# Nanobody side chains at the surface of a Hint domain

The target is a Hedgehog/Intein (Hint) domain-containing protein from Roseobacteraceae, and the sequence shown may be just one domain of it. The site consists mostly of loops and strands.

Target sequence: MYCFAAGTMIATDNGEVAVETLRTGDSVRTSDGAVTAVKWIGRQTMVPMFAGTRCQPVRIRAGALGHGLPHSDLTVTADHGMVFYPSSGETVEEATQDGLVINASALVNGGAIDWLPMAELPDRFTVYHIETAAHDVILANGAAAETFIDYAGRRQFDNYAEYIALYGDDRVVAENPLPRISAARLVPPAIRQRIEGHSGIRQAI

Starting nanobody (VHH): QLQLVESGGGLVQAGGSMRLSCAASRNVQFLEVGWHRQAPGKQRELVAKIFFSKIDYADSVKGRFTISRDNTKNTVYLQMNSLKVEDTAVYYCAATNIVLNKTYWGQGTQVTVSS

Folding the sequences together gives this model.
């Protein structure tokens, strides 16, 4: 499930809007500055008492991804892919030149990127997923994040009936060819350094 | 391609004021936009930059220069007050897509501060 918490600001053609206010047909801005239309907004209410740690989101503090991004604290579900592009002076593998998708859980460092503690979670909270026509990269609190690709996952959203009313059947959204990393030990050293260098958290010597 | 065009430069007396404008060919709301300057024989240096709500200034211009933007006009401004001869330089507008690590530069505008 690739979702944003309520209050996440999504770049559109006309400024930023909270994810929960987006509707089918609205325009969102991709990381390269193009505009694409929202096909569907999936929403799911999470109840920590029943879901346990499976619902536990990752909080990415403002600036924790480097270069001042995200511009404010960003809360996403654990499997949500954050997208990284090569930066000046970094050694870049050929396979990652066009972008690299890293699951939020793989970015956890116990500091500026960490699990939201279960005790801080409300009794219930809603998460939102954005579907566009393709697997796109959009801006969430200014940080690059992926859109929906798992058509089999639509049935888990509270409003799946809305999707069927709109489209009659599940659409196929082909995954873009970007490499994906789902484990912290596989995060490239250059990306780990970018994140640690901007977190403001010093490691013990 | 994003195009940036600076304007508002020229000759001004020390203690005077001047406003530079950077007109962008498309929306730069989600880019880091800033002003750099290069005096004769010196390296180009950051003057001011704006990215979302974060604004940064070089120490040499704090309190005298103000960066702002008008997203409806795709324009970024540099208000320069209490100008000094040391502020004489070519001023360049730059816009950076932080996510893609791409920087676009204008051609520059000359600012000359006479004593």
């Amino acid at each position: 499930m690739y979702c944003f918490a309520a209050g996440t600001m999504i770049a559109t053609d006309n400024g930023e809007v909270a994810v929960e206010t987006l509707r089918t047909g609205d325009s969102v801005r991709t990381s390269d500055g193009a505009v694409t239309a929202v096909k569907w907004i999936g929403r799911q209410t999470m109840v920590p008492m029943f879901a346990g740690t499976r619902c536990q989101p990752v909080r990415i503090r403002a600036g924790a991804l480097g270069h001042g991004l995200p511009h404010s604290d960003l809360t996403v579900t654990a499997d949500h892919g954050m997208v990284f592009y090569p930066s000046s002076g970094e050694t870049v593998e050929e396979a990652t030149q066009d972008g690299l998708v890293i699951n939020a859980s793989a970015l956890v460092n116990g500091g500026a990127i960490d699990w939201l503690p279960m005790a801080e979670l409300p009794d219930r909270f809603t998460v939102y997923h954005i579907e566009t026509a393709a697997h796109d990269v959009i801006l969430a609190n200014g940080a690059a994040a992926e859109t929906f690709i798992d058509y089999a996952g639509r049935r888990q959203f509270d409003n799946y009936a809305e999707y069927i009313a709109l489209y009659g059947d599940d659409r196929v959204v082909a995954e873009n060819p970007l490499p994906r990393i789902s484990a912290a030990r596989l995060v490239p050293p250059a990306i780990r350094q970018r994140i640690e260098g901007h977190s403001g958290i010093r490691q013990a010597i | 391609q994003l195009q940036l065009v600076e304007s508002g430069g020229g000759l001004v007396q020390a203690g005077g004021s001047m406003r530079l404008s950077c007109a962008a060919s498309r929306n730069v709301q989600f880019l880091e936009v800033g002003w750099h300057r290069q005096a004769p024989g010196k390296q180009r240096e950051l003057v001011a930059k704006i990215f979302f709500s974060k604004i940064d200034y070089a120490d040499s211009v704090k309190g005298r220069f103000t960066i702002s933007r008008d997203n409806t006009k795709n324009t970024v401004y540099l208000q320069m007050n209490s100008l000094k001869v040391e502020d004489t330089a070519v001023y360049y507008c730059a816009a950076t897509n932080i996510v893609l690590n791409k920087t676009y530069w204008g051609q520059g505008t000359q600012v000359t501060v006479s004593s």

Numbering is sequential along each chain, with no antibody scheme. All structures and outcomes here are computed, and none has been checked in the laboratory. Each mutant is made from and compared with the incumbent, the best design so far, and only improvements are carried forward.

## The CDR1 and CDR2 side

What does F51R do in the binder's CDR2?

Result: Predicted affinity decreases sharply. The phenylalanine rests against target L69, whereas the mutant has no reliable bound pose. A charged side chain is probably a poor partner for that leucine.

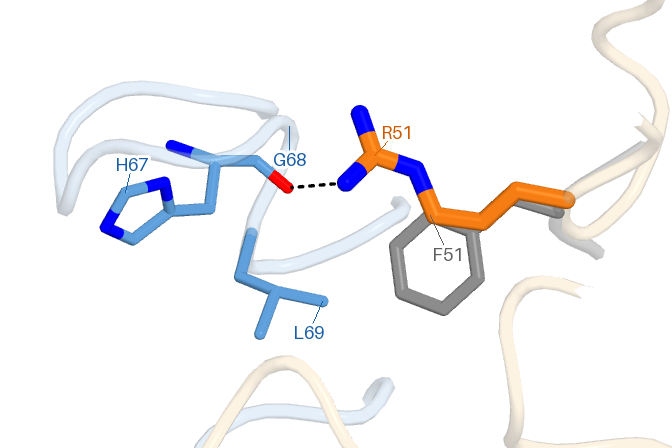
F51R near target H67, G68 and L69, with the old side chain gray, the new one orange and target residues blue. These views use one predicted model apiece and draw its polar contacts as dashes; a bond that most other predictions lack is treated as absent in the text.

How does Q29N/F30R fare in CDR1?

Result: The pair is expected to hurt badly. Binder Q29 only grazes the target, but F30 lies against target A11, G15, E16, R29 and L139. The mutant cannot be placed confidently. Losing the ring is the likelier cause, though neither mutation is isolated.

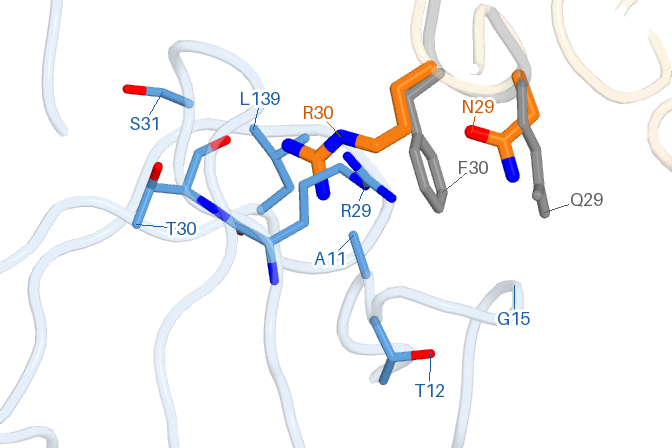
Q29N/F30R overlaid on the incumbent's pose, near target A11, G15, R29 and L139.

What happens when F51Y adds a hydroxyl?

Result: The predicted effect is negative. Tyrosine still meets target L69, and binder Q29 gains a hydrogen bond to the target G15 backbone. However, binder F52 trades target G142 for E16, and binder V99 loses target A144. The hydroxyl may disturb the neighbouring fit.

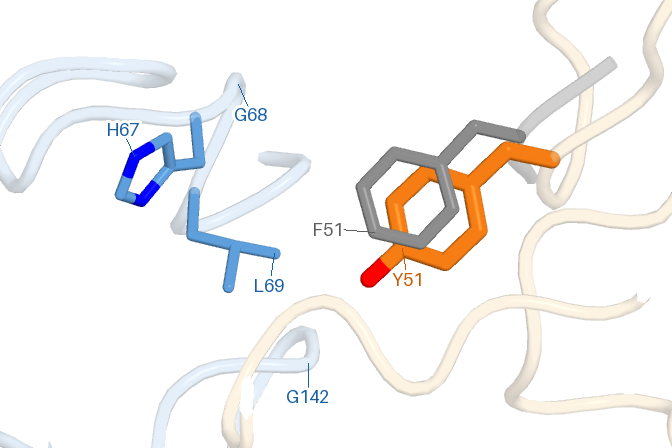
F51Y beside target H67, G68, L69 and G142.

What follows from F30K/N101V?

Result: By the model, this mutant is far less likely to bind. It gives up the broadly contacting F30 ring and an asparagine that touches target S87, and no convincing complex emerges. Lysine, like arginine, may replace the flat ring poorly, but N101V could contribute.

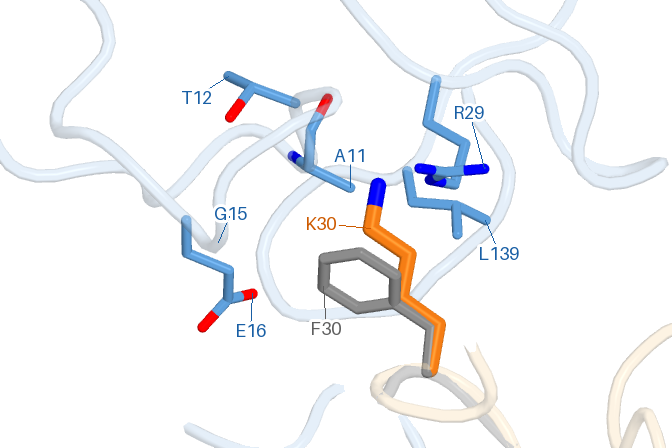
F30K overlaid on the incumbent's pose, near target A11, E16, R29 and L139.

## CDR3 and the neighbouring loops

How does CDR3 respond to N97F/N101M?

Result: The pair is predicted to weaken binding greatly. In the incumbent, N97 hydrogen-bonds to the target S31 backbone and binder N101 touches target S87. The mutant's pose is uncertain. Phenylalanine lacks a polar group for that bond, which may be part of the cost.

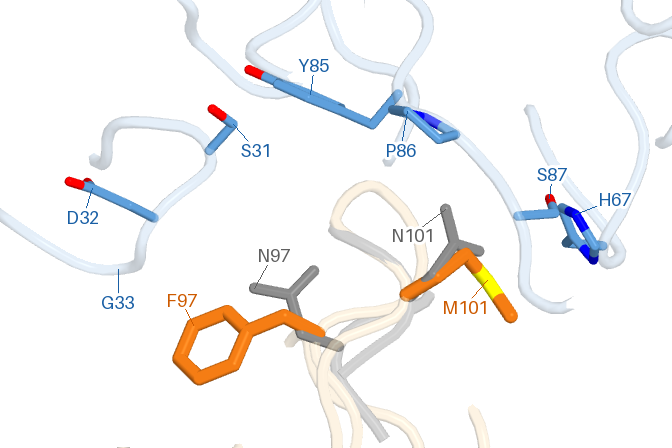
N97F/N101M with target S31, D32, Y85 and S87.

What about N97Q/V99H?

Result: Predicted affinity falls steeply, leaving no dependable pose. Glutamine's extra length may misalign the bond to target S31, while histidine puts a larger, more polar group where valine meets target Y85 and A144.

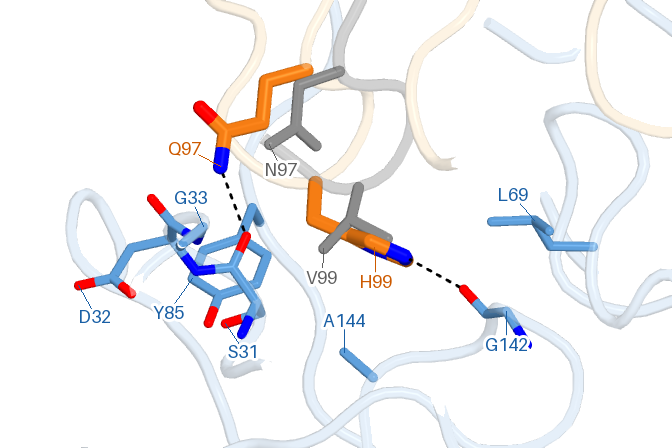
N97Q/V99H with target S31, D32, Y85 and A144.

What does F30Y/N101F do?

Result: Predicted affinity increases, and this mutant becomes the incumbent. Binder Y30 keeps the ring's contacts and adds hydrogen bonds to the backbone of target T12, G15 and E16. Binder F101 reaches beyond target S87 to H67, Y85, P86 and R194. Both the added bonds and the wider aromatic contact plausibly help, but their shares are unknown.

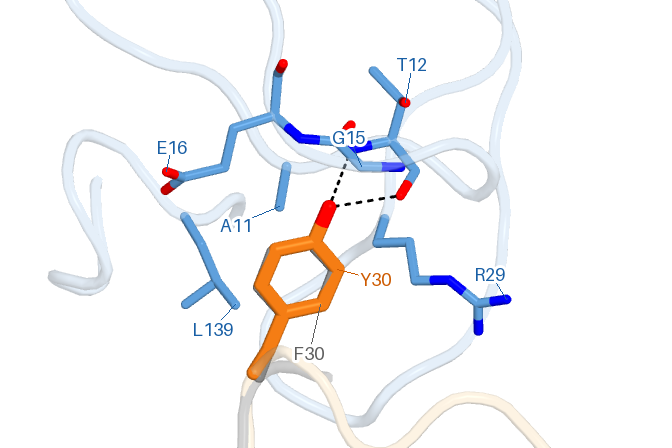
F30Y among target A11, T12, G15, E16, R29 and L139.

How does V99E/F101S compare?

Result: The predicted effect is strongly negative. Both original side chains lean on target Y85, and the mutant has no trustworthy placement. A carboxylate and a small polar group probably cannot replace that hydrophobic cover.

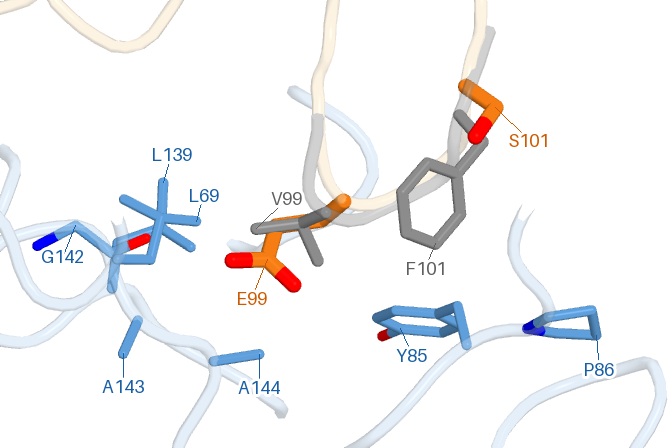
V99E/F101S near target L69, Y85, P86 and A144.

And V99P/F101G at the same positions?

Result: This pair is expected to hurt greatly. Proline touches target L69 and Y85, where valine meets Y85 and A144. Glycine makes no lasting contact, so the ring's whole footprint disappears. Binder F52 also loses target E16.

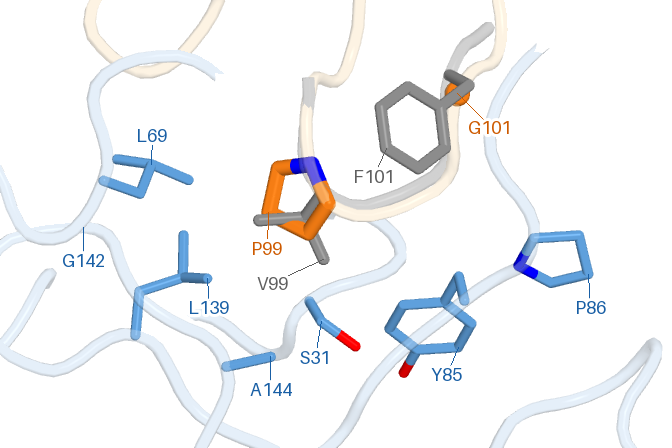
V99P/F101G near target L69, Y85, P86 and A144.

What is the effect of F52R/N97D?

Result: Binding is much less likely, by the model, and no clear pose remains. Arginine replaces a ring lying against target E16 and H71. Aspartate, unlike asparagine, cannot donate a side-chain hydrogen bond, which may matter at the target S31 backbone. Either could be responsible.

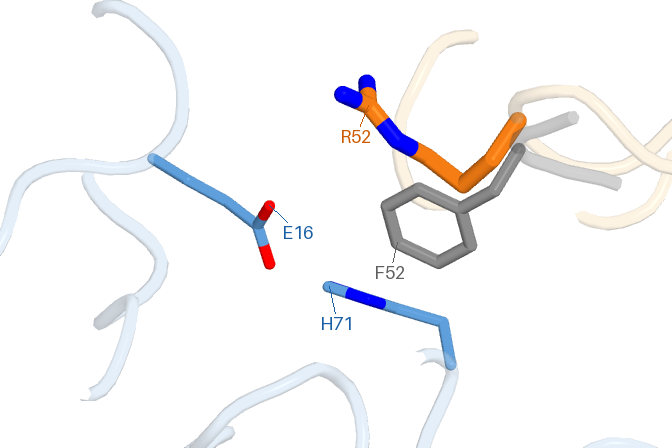
F52R overlaid on the incumbent's pose, beside target E16 and H71.

How does Y30S/V99Y fare?

Result: Predicted affinity decreases. Serine loses the backbone hydrogen bonds and only brushes target R29 and L139. Binder Y99 contacts target S31, L69, Y85 and L139 and bonds to the target G142 backbone. These new contacts apparently do not make up for the CDR1 losses.

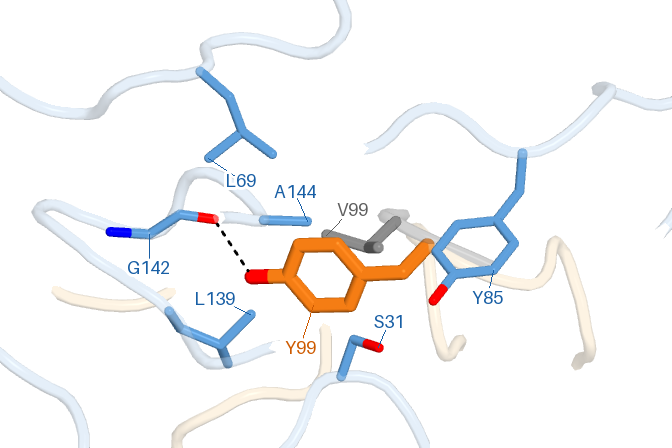
V99Y among target S31, L69, Y85, L139 and G142.

What does V99P do alone?

Result: It is predicted to strengthen binding and joins the incumbent. Proline rests on target L69 in place of Y85 and A144. That exchange does not explain the gain, though proline may stiffen CDR3 in a suitable shape. The comparison points to F101G as the liability in V99P/F101G.

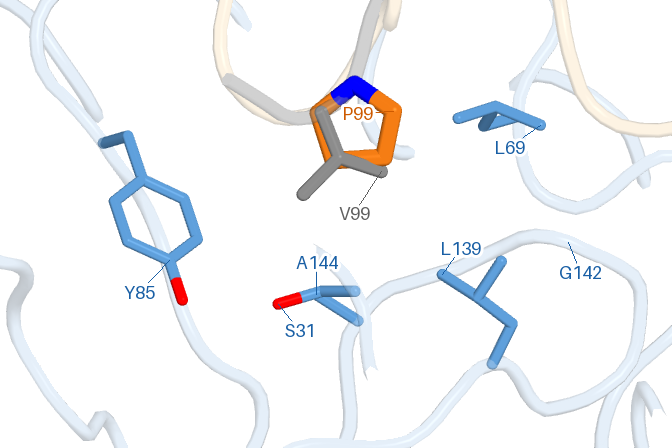
V99P near target L69, Y85 and A144.

What comes of F52Y/I98V?

Result: The predicted effect is positive, and both mutations are carried forward. Tyrosine retains the contacts with target E16, H71 and G142, while the smaller valine keeps target L69 and releases H67. A hydroxyl may suit the ring's partly polar surroundings, but the contacts show no clear cause.

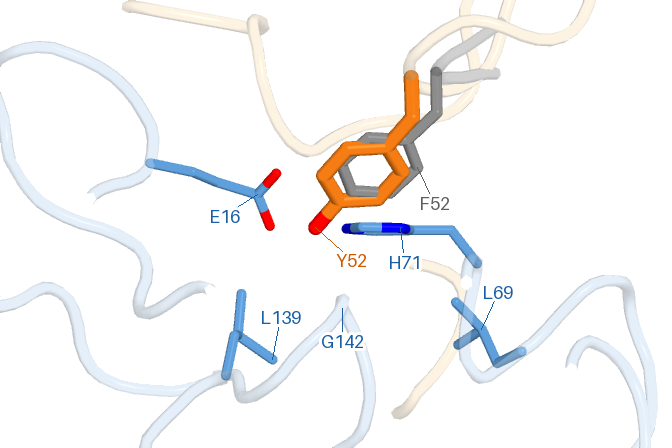
F52Y beside target E16, H71 and G142.

How does N97Y/F101E compare?

Result: It is expected to hurt. Tyrosine exchanges the bond to target S31 for contact with target D32. Glutamate hydrogen-bonds to target H67, S87 and the S88 backbone, but leaves target Y85, P86 and R194. The added polar bonds seem insufficient to repay what the pair removes.

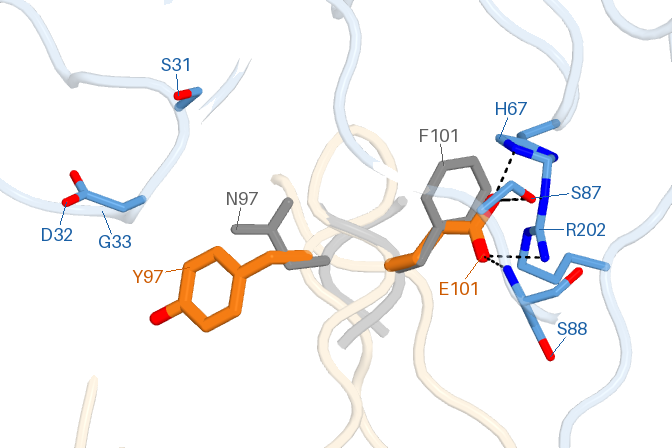
N97Y/F101E with target S31, D32, H67, S87 and S88.

## Around the aromatic residues of CDR2 and CDR1

What happens with K49Y/F51M?

Result: Predicted affinity drops sharply. Binder K49 has no stable target contact, whereas tyrosine reaches target R202 and I205. Methionine keeps target L69 and adds G68, and binder E32 forms a salt bridge with target R202. Meanwhile, binder Y30 loses target A11 and T12, suggesting that the new contacts come at the expense of CDR1's fit.

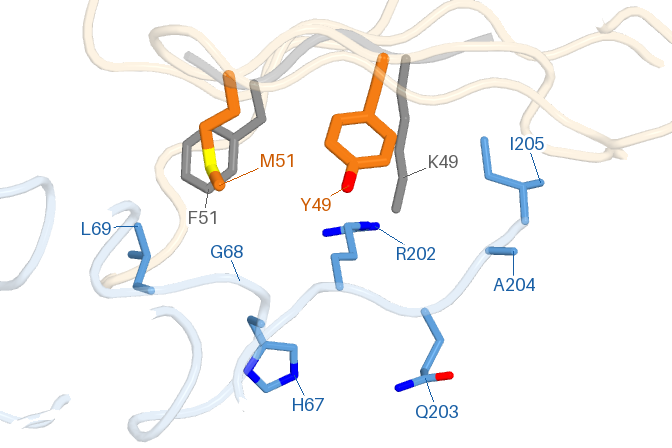
K49Y/F51M with target G68, L69, R202 and I205.

What does Y52M do?

Result: This single mutation is predicted to weaken binding severely. Tyrosine lies against target E16, H71 and G142, while the methionine mutant yields no credible pose. Phenylalanine also makes those contacts, so a flat ring probably matters more than hydrophobicity alone.

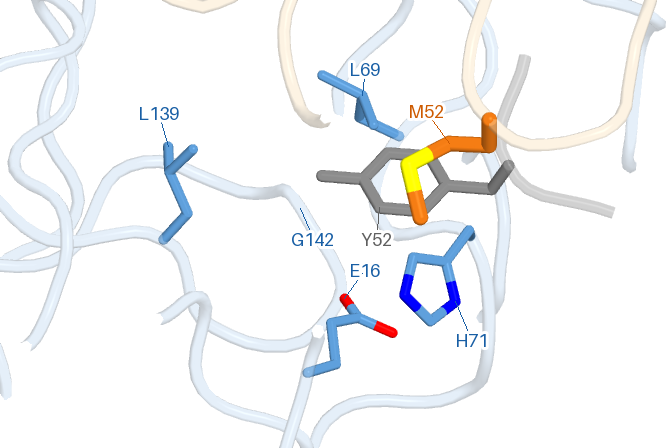
Y52M beside target E16, H71 and G142.

How does Y30F/L100N fare?

Result: The mutant is less likely to bind, by the model. Without its hydroxyl, binder residue 30 loses the bonds to target T12, G15 and E16. Asparagine keeps target Y85 but drops leucine's contacts with target S31 and D32. Either loss could account for the decline.

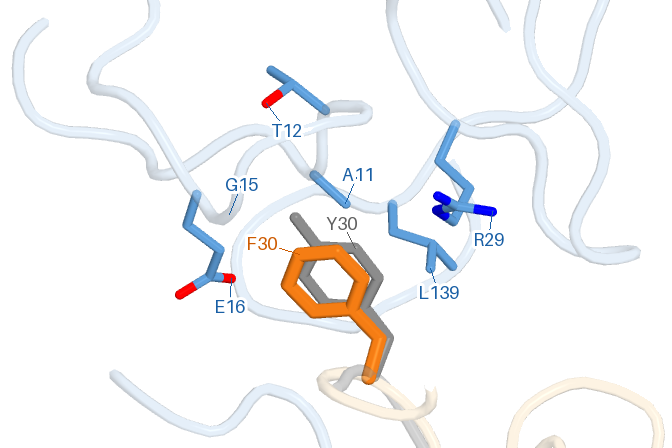
Y30F among target A11, T12, G15, E16 and R29.

## The whole interface

The best design carries F30Y/F52Y/I98V/V99P/N101F. Its modelled interface is confident, and it is predicted to be far more likely to bind than the start.

Final sequence: QLQLVESGGGLVQAGGSMRLSCAASRNVQYLEVGWHRQAPGKQRELVAKIFYSKIDYADSVKGRFTISRDNTKNTVYLQMNSLKVEDTAVYYCAATNVPLFKTYWGQGTQVTVSS

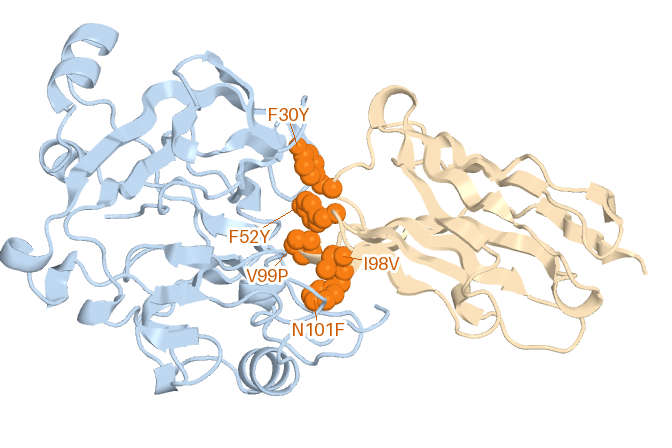
The final complex, with the target pale blue, the binder pale orange and side chains that differ from the start as orange spheres.

The predictions favor an interface carried by aromatic residues at binder positions 30, 51, 52 and 101. Tyrosine suits position 30, where it both packs and hydrogen-bonds to the target backbone. Phenylalanine is preferred at 51, against target L69, and at 101, across target H67, Y85, P86, S87 and R194. Position 52 calls for a ring beside target E16 and H71, with tyrosine favored in combination with binder V98.

Elsewhere in CDR3, the predictions favor N97 for its bond to the target S31 backbone, compact V98 and P99 against target L69, and L100 over target S31, D32 and Y85. They disfavor replacing the rings with charged, tiny or flexible side chains, adding a hydroxyl at 51, or replacing N97, although much of this evidence comes from paired mutations. They also argue against gaining new contacts at the cost of those made by the binder's aromatic residues.